# A nanobody on the helix and loop of an O-methyltransferase

## The surface under the binder

The patch of target covered here is the end of a helix and the loop that follows it. It is studded with acidic side chains, with a few basic ones close by and small residues in between. The target is an O-methyltransferase from Campylobacterales, an enzyme of the kind that moves a methyl group onto an oxygen atom. The binder is a nanobody, a single antibody domain that reads its target mainly through three loops.

Target sequence: MLELDFDKVIVGTFTGLYEISEQLESMGIPKAKIDVGYIELSVKARIVFLQDFAKISQHLEGSVAELGVYRGDFARYINESFRDKTLYLFDTFEGFTHSDVSKDSTMAHSLGAKHFANTSVELVLSKMPYKERCVIKKGWFPQSAVGLENERFCFVNLDCDLYEPILAGLRYFYPKMVKGGVILCHEYFSQGYVGVREAVMEFIAESSDEIYTLPIGDNLSIALIKT

Starting nanobody sequence: QVQLVESGGGLVQAGGSLRLSCAASGFTVIDYGNRWYRQAPGKEREWVAAIKLGSDNTYYADSVKGRFTISRDNAKNTVYLQMNSLKPEDTAVYYCNVRRTSSDEPAVEYWGQGTQVTVSA

Modelled complex:
Amino acid sequence: MLELDFDKVIVGTFTGLYEISEQLESMGIPKAKIDVGYIELSVKARIVFLQDFAKISQHLEGSVAELGVYRGDFARYINESFRDKTLYLFDTFEGFTHSDVSKDSTMAHSLGAKHFANTSVELVLSKMPYKERCVIKKGWFPQSAVGLENERFCFVNLDCDLYEPILAGLRYFYPKMVKGGVILCHEYFSQGYVGVREAVMEFIAESSDEIYTLPIGDNLSIALIKT
Amino acid sequence: QVQLVESGGGLVQAGGSLRLSCAASGFTVIDYGNRWYRQAPGKEREWVAAIKLGSDNTYYADSVKGRFTISRDNAKNTVYLQMNSLKPEDTAVYYCNVRRTSSDEPAVEYWGQGTQVTVSA
């Protein structure tokens, strides 16, 4: 139960999880009253899904990708789990655009284009255990994907949190997925990023393909399975 | 020529209902995913509802779920949007749209010109 008289502060966002926790501590809220446990379990579940999928999908052809890299925290696990595959990292590395933000939930609107500005290509690559396998695709998607027309993918993470980038990602990557490949859409079940769910539903509706979706156990992400 | 023509918009009081129609010519609506979008003044266009290509499955934006119903009359080559329990925030130009894509083919998409819906308090 959420309590309003400050017995505990429950952190309910994935983006900026530890930055928000540090901000709360700097405001004088004791660490013992800051509960990040639900978010930590959710993050662990998503990482375990990724690691287990990488193990069972070793036979699949194709590269891996992330759209919405931010500080590279999840990309690190993709790189490690698919160490023999090229990892394409798509981000502006300069934050959201105003048009992307204007179409999404109140949380995304309130944070604006500056929410994700705290990133760089150098920071992201410093976190990659196999950075020689990484290909940076800087710029606005899908324009940043020029040159990949014949590329195929076995795993793609869509972590843009906004309607238009998610829809563009689905439209670009799904036709390029190998059979048995997975597109992971973070925040699908989120109450704060409803644009993600709407983008997925819109994409499914426009496709002549039968698209299978499964929750992955983190209570937020959905997997789209290419068949 | 391909054409989508919306009709049925107008002024309605909050709590009221309207039925929008989208008549298609030059193609058959069942060969596409059928969609409605809306654009309020000063806002980006937003998706409202869809019928999945190849089925009767329908999908709705959270803001309209339970109040709006998309449907299709194949004999009349027409898509409808029944809007109930209208709110002032539903005020927008409503566009019908068709789009078809597959794993192997580029998307084909057509838009209507739009019909105004105004919901007074």

Numbering ran straight along each chain as shown, not by an antibody scheme. Structures and outcomes alike were computed, with a model's score for the interface standing in for any measurement.

In the starting model, the binder's Arg35 and Arg99 formed salt bridges with the target's Glu206, and Arg35 also paired with Glu202. Both arginines sat near the target's Arg171, a like charge. The binder's Lys52 side chain hydrogen-bonded to the target's backbone at Ile204, Ser207 and Asp209, while binder Leu53 and Thr101 made backbone-to-backbone bonds with the target's loop. At the edge, the binder's framework residues Tyr37, Glu44, Trp47 and Asp62 held the helix and Lys103.

Each candidate was compared with the reference, meaning the best design up to that point.

## The second loop at Ala205 to Ser208

The first candidate carried threonine in place of Leu53 and tyrosine in place of Ser102. It scored level with the reference, which stayed as it was. Leu53, in the second loop, had packed against the target's Ser207 and Ser208. Thr53 kept the backbone bond with Ala205 and the packing on Ser208, and its side chain added hydrogen bonds to the target's backbone at Ala205 and Glu206. Tyr102 touched Ser208 only lightly, and the neighboring Ser103 lost its hydrogen bond to Asp209. Gains and losses may have roughly cancelled.

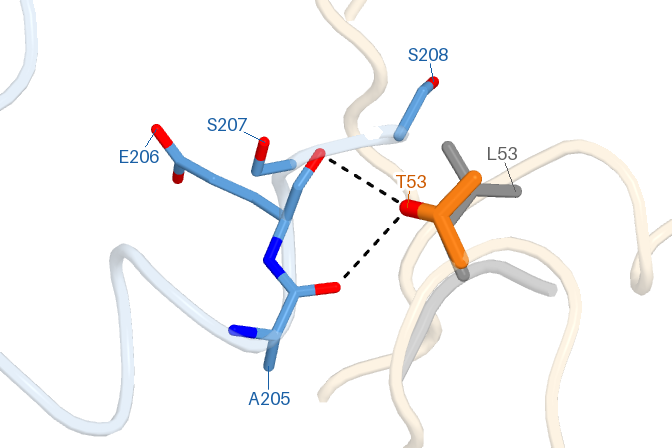
Threonine (orange) in place of Leu53 (gray), with target residues Ala205, Glu206, Ser207 and Ser208 in blue. Throughout, dashed lines are the polar contacts of just the one model drawn; the text counts only contacts that most of the models share.

Next came phenylalanine in place of Leu53, alone. This candidate scored below the reference and was dropped. The model did not settle on a trustworthy placement, so there were no new contacts to read. Phenylalanine is larger than leucine, and its bulk may have been hard to fit beside the target's loop.

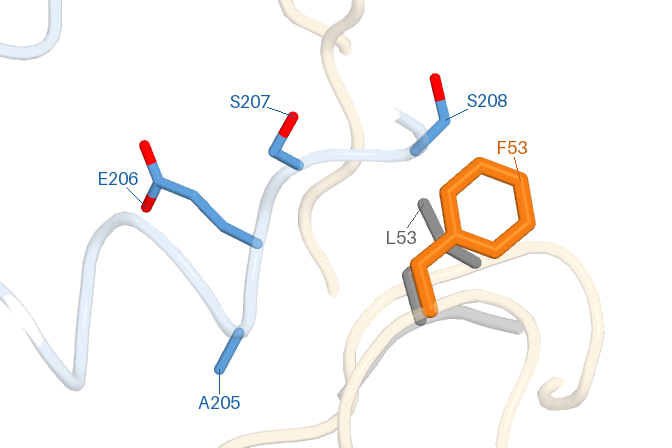
Phenylalanine in place of Leu53, near target residues Ala205, Glu206, Ser207 and Ser208.

## Arginines beside Glu202 and Glu206

The following candidate had glutamine in place of Arg99. It too came out below the reference, which was kept. Arg99, in the third loop, had paired with the target's Glu206 and packed against Arg171. Glutamine is polar but uncharged, so it could not rebuild that salt bridge, a likely cost. The predicted pose was too uncertain to say more.

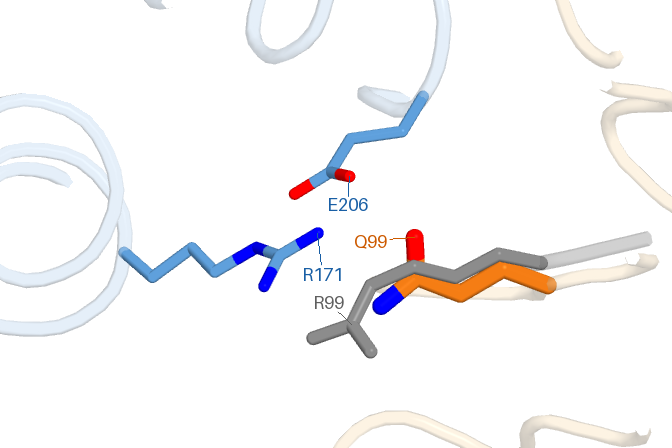
Glutamine in place of Arg99, near target residues Arg171 and Glu206.

Tyrosine in place of Arg35 was then tried by itself, and the score again fell below the reference. Arg35, in the first loop, had bridged to the target's Glu202 and Glu206 despite the nearby Arg171. With no reliable pose for Tyr35, its own contacts stayed unknown. A rigid aromatic ring replacing a flexible chain may have fitted poorly there. The reference did not change.

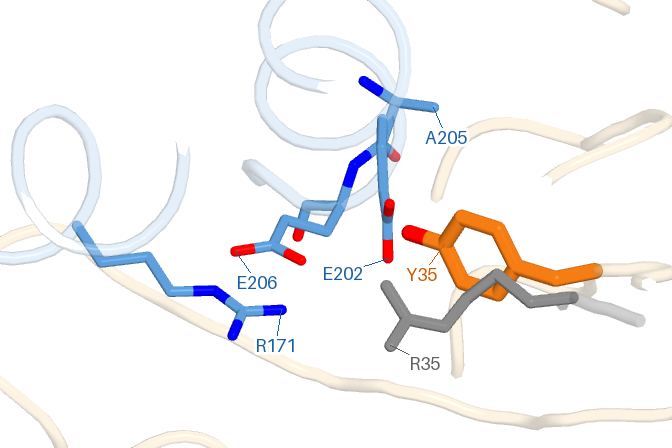
Tyrosine in place of Arg35, near target residues Arg171, Glu202, Ala205 and Glu206.

A paired candidate put glutamate in place of Arg35 and arginine in place of Lys52. It scored below the reference and went no further. Glu35 would have brought a negative charge toward the target's Glu202 and Glu206, where repulsion is a reasonable suspicion. Lys52 had been bonding to the target's backbone, and whether Arg52 could do the same was unclear, since the model was unsure of the complex. The pair was never split, so the blame cannot be divided.

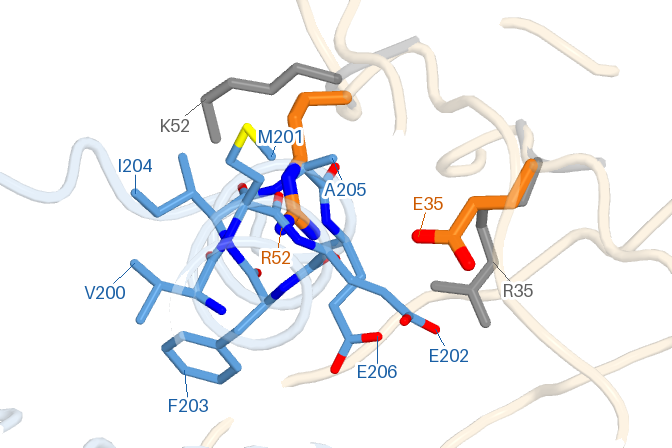
Arginine in place of Lys52 and glutamate in place of Arg35, laid onto the earlier design's pose, near target residues Val200 to Glu206.

Another pair joined glutamine in place of Arg99 to asparagine in place of Thr101. This one also landed below the reference, which carried on. Thr101 had lined up with the target's loop through backbone bonds at Glu206 and Ser208. No dependable pose emerged to show whether Asn101 kept them. The loss of charge at position 99 may have contributed, but the effect of Asn101 could not be isolated.

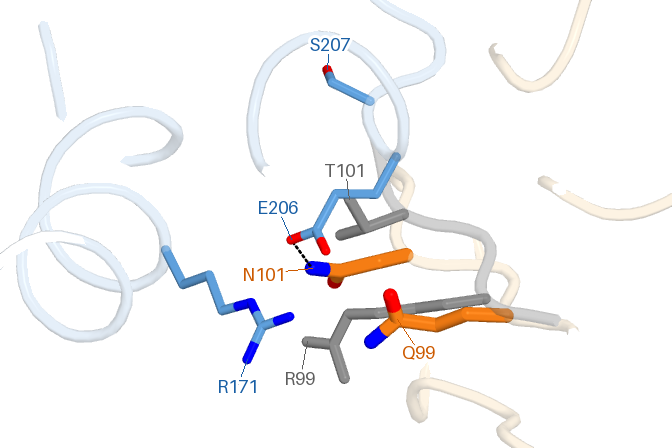
Asparagine in place of Thr101 and glutamine in place of Arg99, near target residues Arg171, Glu206 and Ser207.

## The second and third loops along the target's loop

Here valine stood in place of Leu53 and glutamine in place of Ser102. The candidate scored far above the reference and became the new one. Val53 kept the backbone bond with the target's Ala205 and packed on Glu206 as well as Ser207 and Ser208. Gln102 made only light contact with Ser208. The compact, branched valine may have suited this shallow stretch, though the edits arrived together and the gain belongs to the pair.

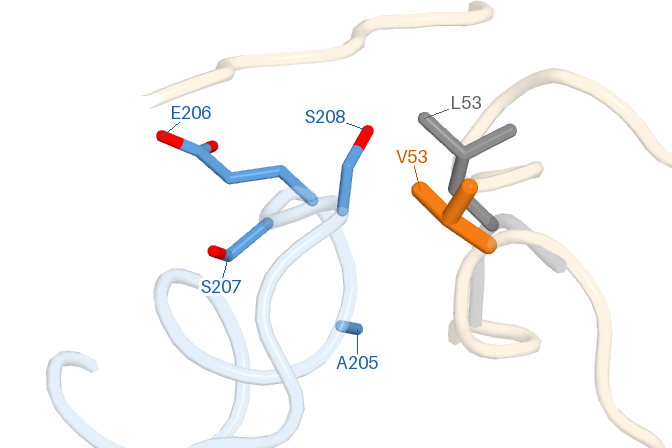
Valine in place of Leu53, near target residues Ala205, Glu206, Ser207 and Ser208.

On that background, leucine replaced Gln102 and threonine replaced Ser103. The result scored below the reference, so neither edit was carried forward. Leu102 brushed Ser208 much as Gln102 had. Thr103 lost the faint contact that Ser103 had made with the target's Pro175 and Lys226, and the unedited Thr101 lost its backbone-to-backbone bond with Ser208. That last loss may explain part of the drop, but not which edit caused it.

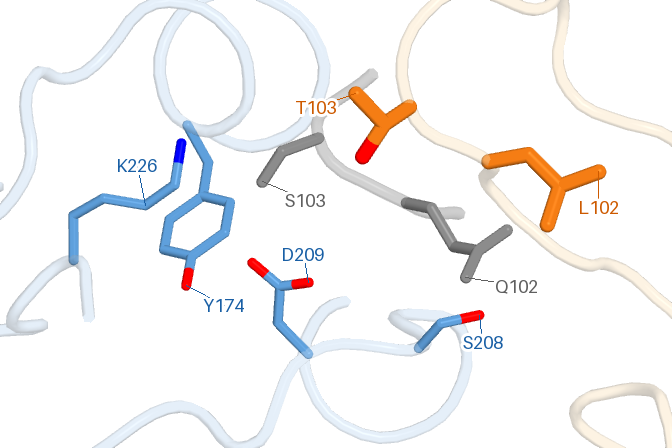
Threonine in place of Ser103 and leucine in place of Gln102, near target residues Tyr174, Ser208, Asp209 and Lys226.

The next candidate placed arginine at 53, in place of Val53, and leucine in place of Thr101. It scored far below the reference and was set aside. Val53 had packed snugly on the loop, and the Thr101 side chain had been bonding to the target's backbone at Glu206. Leucine has no polar group for such a bond, which may have hurt. Without a credible pose, the share owed to Arg53 stayed open.

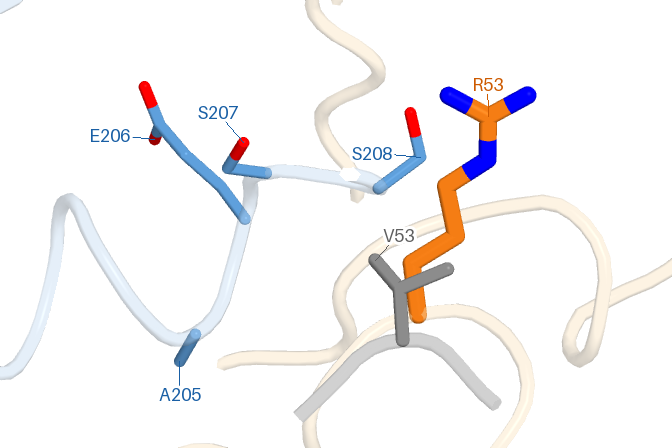
Arginine in place of Val53, near target residues Ala205, Glu206, Ser207 and Ser208.

With tyrosine in place of Arg99 and aspartate in place of Ser103, the score was again far below the reference, which held. Tyr99 still packed on the target's Glu206 but gave up the salt bridge and the contact with Arg171. Asp103 touched Pro175 and Lys226 as lightly as serine had. Binder Tyr59 gained packing on Ile204, while Thr101 lost its backbone-to-backbone bonds with Glu206 and Ser208. The missing positive charge at 99 probably mattered, though Asp103 was changed too.

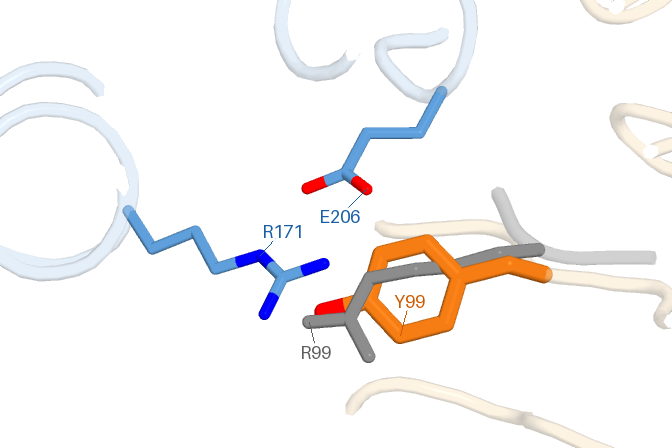
Tyrosine in place of Arg99, near target residues Arg171 and Glu206.

Alanine in place of Val53 was tested alone, and it scored below the reference, which kept its valine. The backbone bond with the target's Ala205 survived; the packing on Glu206, Ser207 and Ser208 did not. Alanine was probably too small to fill the space.

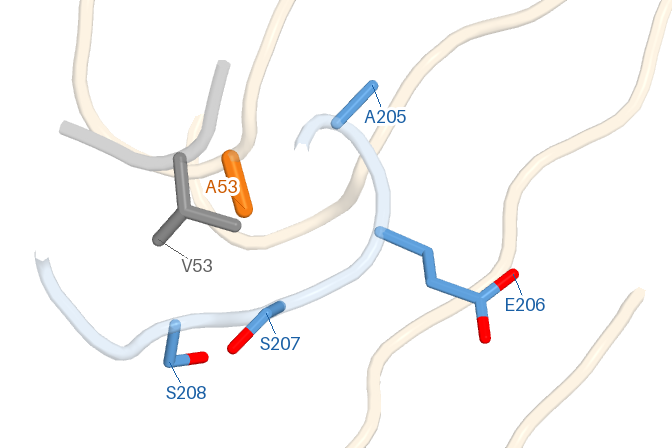
Alanine in place of Val53, near target residues Ala205, Glu206, Ser207 and Ser208.

Lysine in place of Arg100 and glycine in place of Ser103 made up the next pair. It scored above the reference and replaced it. Lys100 kept the positive charge and the same light contact with Glu206 and Ser208. Gly103 grazed Pro175 and Asp209, where serine had grazed Pro175 and Lys226. These small shifts do not account for the gain, and the edits were not separated.

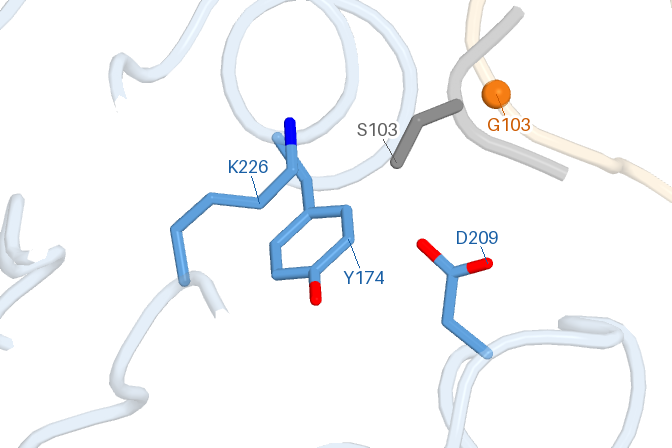
Glycine in place of Ser103, near target residues Tyr174, Asp209 and Lys226.

## The first loop and the helix end

Asparagine in place of Arg35 came as a single edit. The candidate scored above the reference and took its place. Asn35 gave up the salt bridges to the target's Glu202 and Glu206 and touched only Glu202, lightly. It also removed a positive charge from beside Arg171, and that relief may have outweighed the loss. Tyr35 had removed the same charge without benefit, so a small polar side chain may be part of the answer.

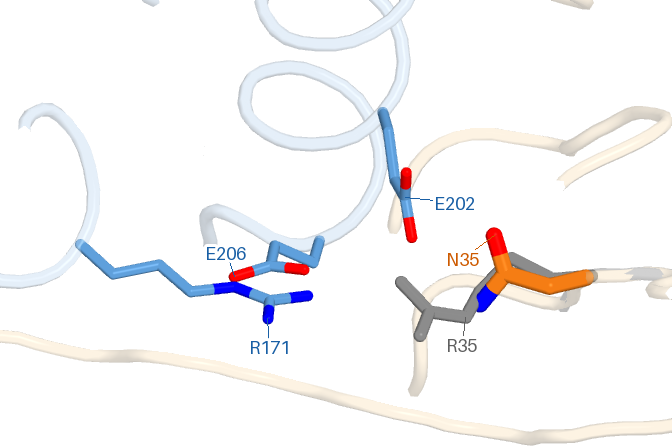
Asparagine in place of Arg35, near target residues Arg171, Glu202 and Glu206.

Aspartate in place of Gly33 was then combined with lysine in place of Gly103. This candidate scored far below the reference and was not kept. Gly33 had sat lightly against the target's Ala205 and Glu206, so Asp33 would have brought negative charge toward negative charge. That is a plausible penalty, but the pose was unreliable and the part played by binder Lys103 unknown.

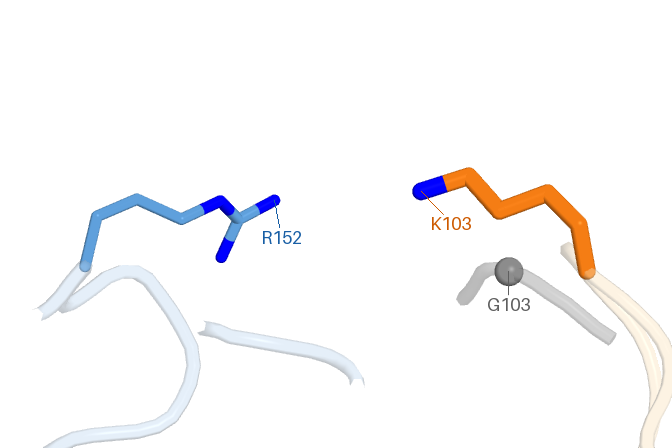
Lysine in place of Gly103, laid onto the earlier design's pose, near target residue Arg152.

The last candidate had phenylalanine in place of Tyr59 and asparagine in place of Arg99. It scored far below the reference, which remained unchanged. Phe59 held its packing on the target's Met201 and Ala205 and added Ile204. Asn99 hydrogen-bonded to Glu206 but lost the salt bridge, and Thr101 gained a hydrogen bond to Glu206. A neutral side chain at 99 was probably a poor substitute for arginine, although the pair leaves Phe59's effect unsettled.

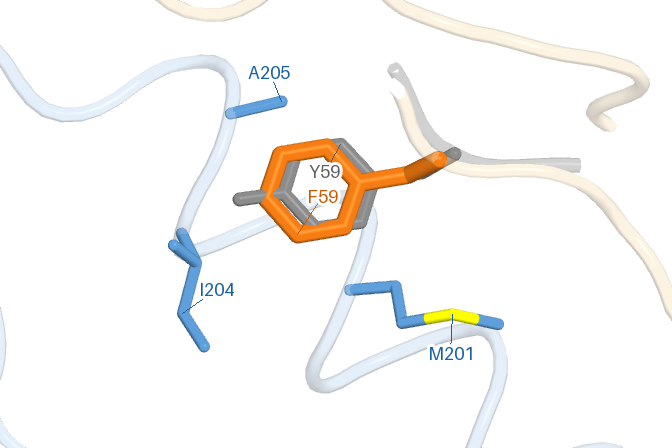
Phenylalanine in place of Tyr59, near target residues Met201, Ile204 and Ala205.

## The whole interface

The best design overall was therefore the candidate that brought in Asn35, which also carried Val53, Lys100, Gln102 and Gly103. It scored far above the starting nanobody, and its predicted interface was a confident one.

Final nanobody sequence: QVQLVESGGGLVQAGGSLRLSCAASGFTVIDYGNNWYRQAPGKEREWVAAIKVGSDNTYYADSVKGRFTISRDNAKNTVYLQMNSLKPEDTAVYYCNVRKTQGDEPAVEYWGQGTQVTVSA

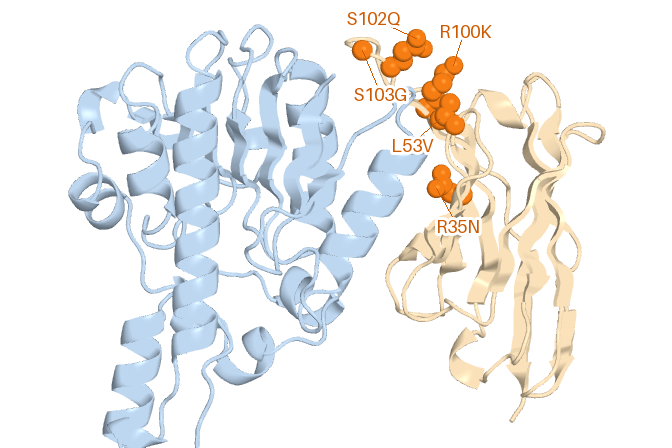
The whole final complex, target in pale blue and binder in pale orange, with the side chains that differ from the start as orange spheres.

## What this target wants from a binder

The predictions favored a positive charge at binder position 99, facing the target's Glu206. Every neutral replacement scored lower, whether glutamine alone or glutamine, tyrosine and asparagine in company.

At position 53, they favored a compact side chain that fills the space over Glu206 to Ser208. Alanine fell short of valine, and phenylalanine fell short of leucine. Valine's advantage over leucine came with Gln102, and arginine's failure came with Leu101, so those lessons are softer.

At position 35, a small polar residue was favored near Arg171 and the glutamates. Tyrosine did poorly, as did glutamate when paired with Arg52. Extra negative charge near Glu202 and Glu206 looks worth avoiding, though only paired edits tested it.

Lys52 and Thr101 are best left alone: they bonded to the target's backbone, and each paired edit that changed them scored lower. Glycine at 103 appeared in a better-scoring pair, but its own worth is unproven. Around these loops, the final model kept Tyr37 and Trp47 on the helix, Tyr59 on Met201 and Ala205, Asp62 paired with Arg197, and Asp104 with Arg152. Those contacts are sensible ones to preserve.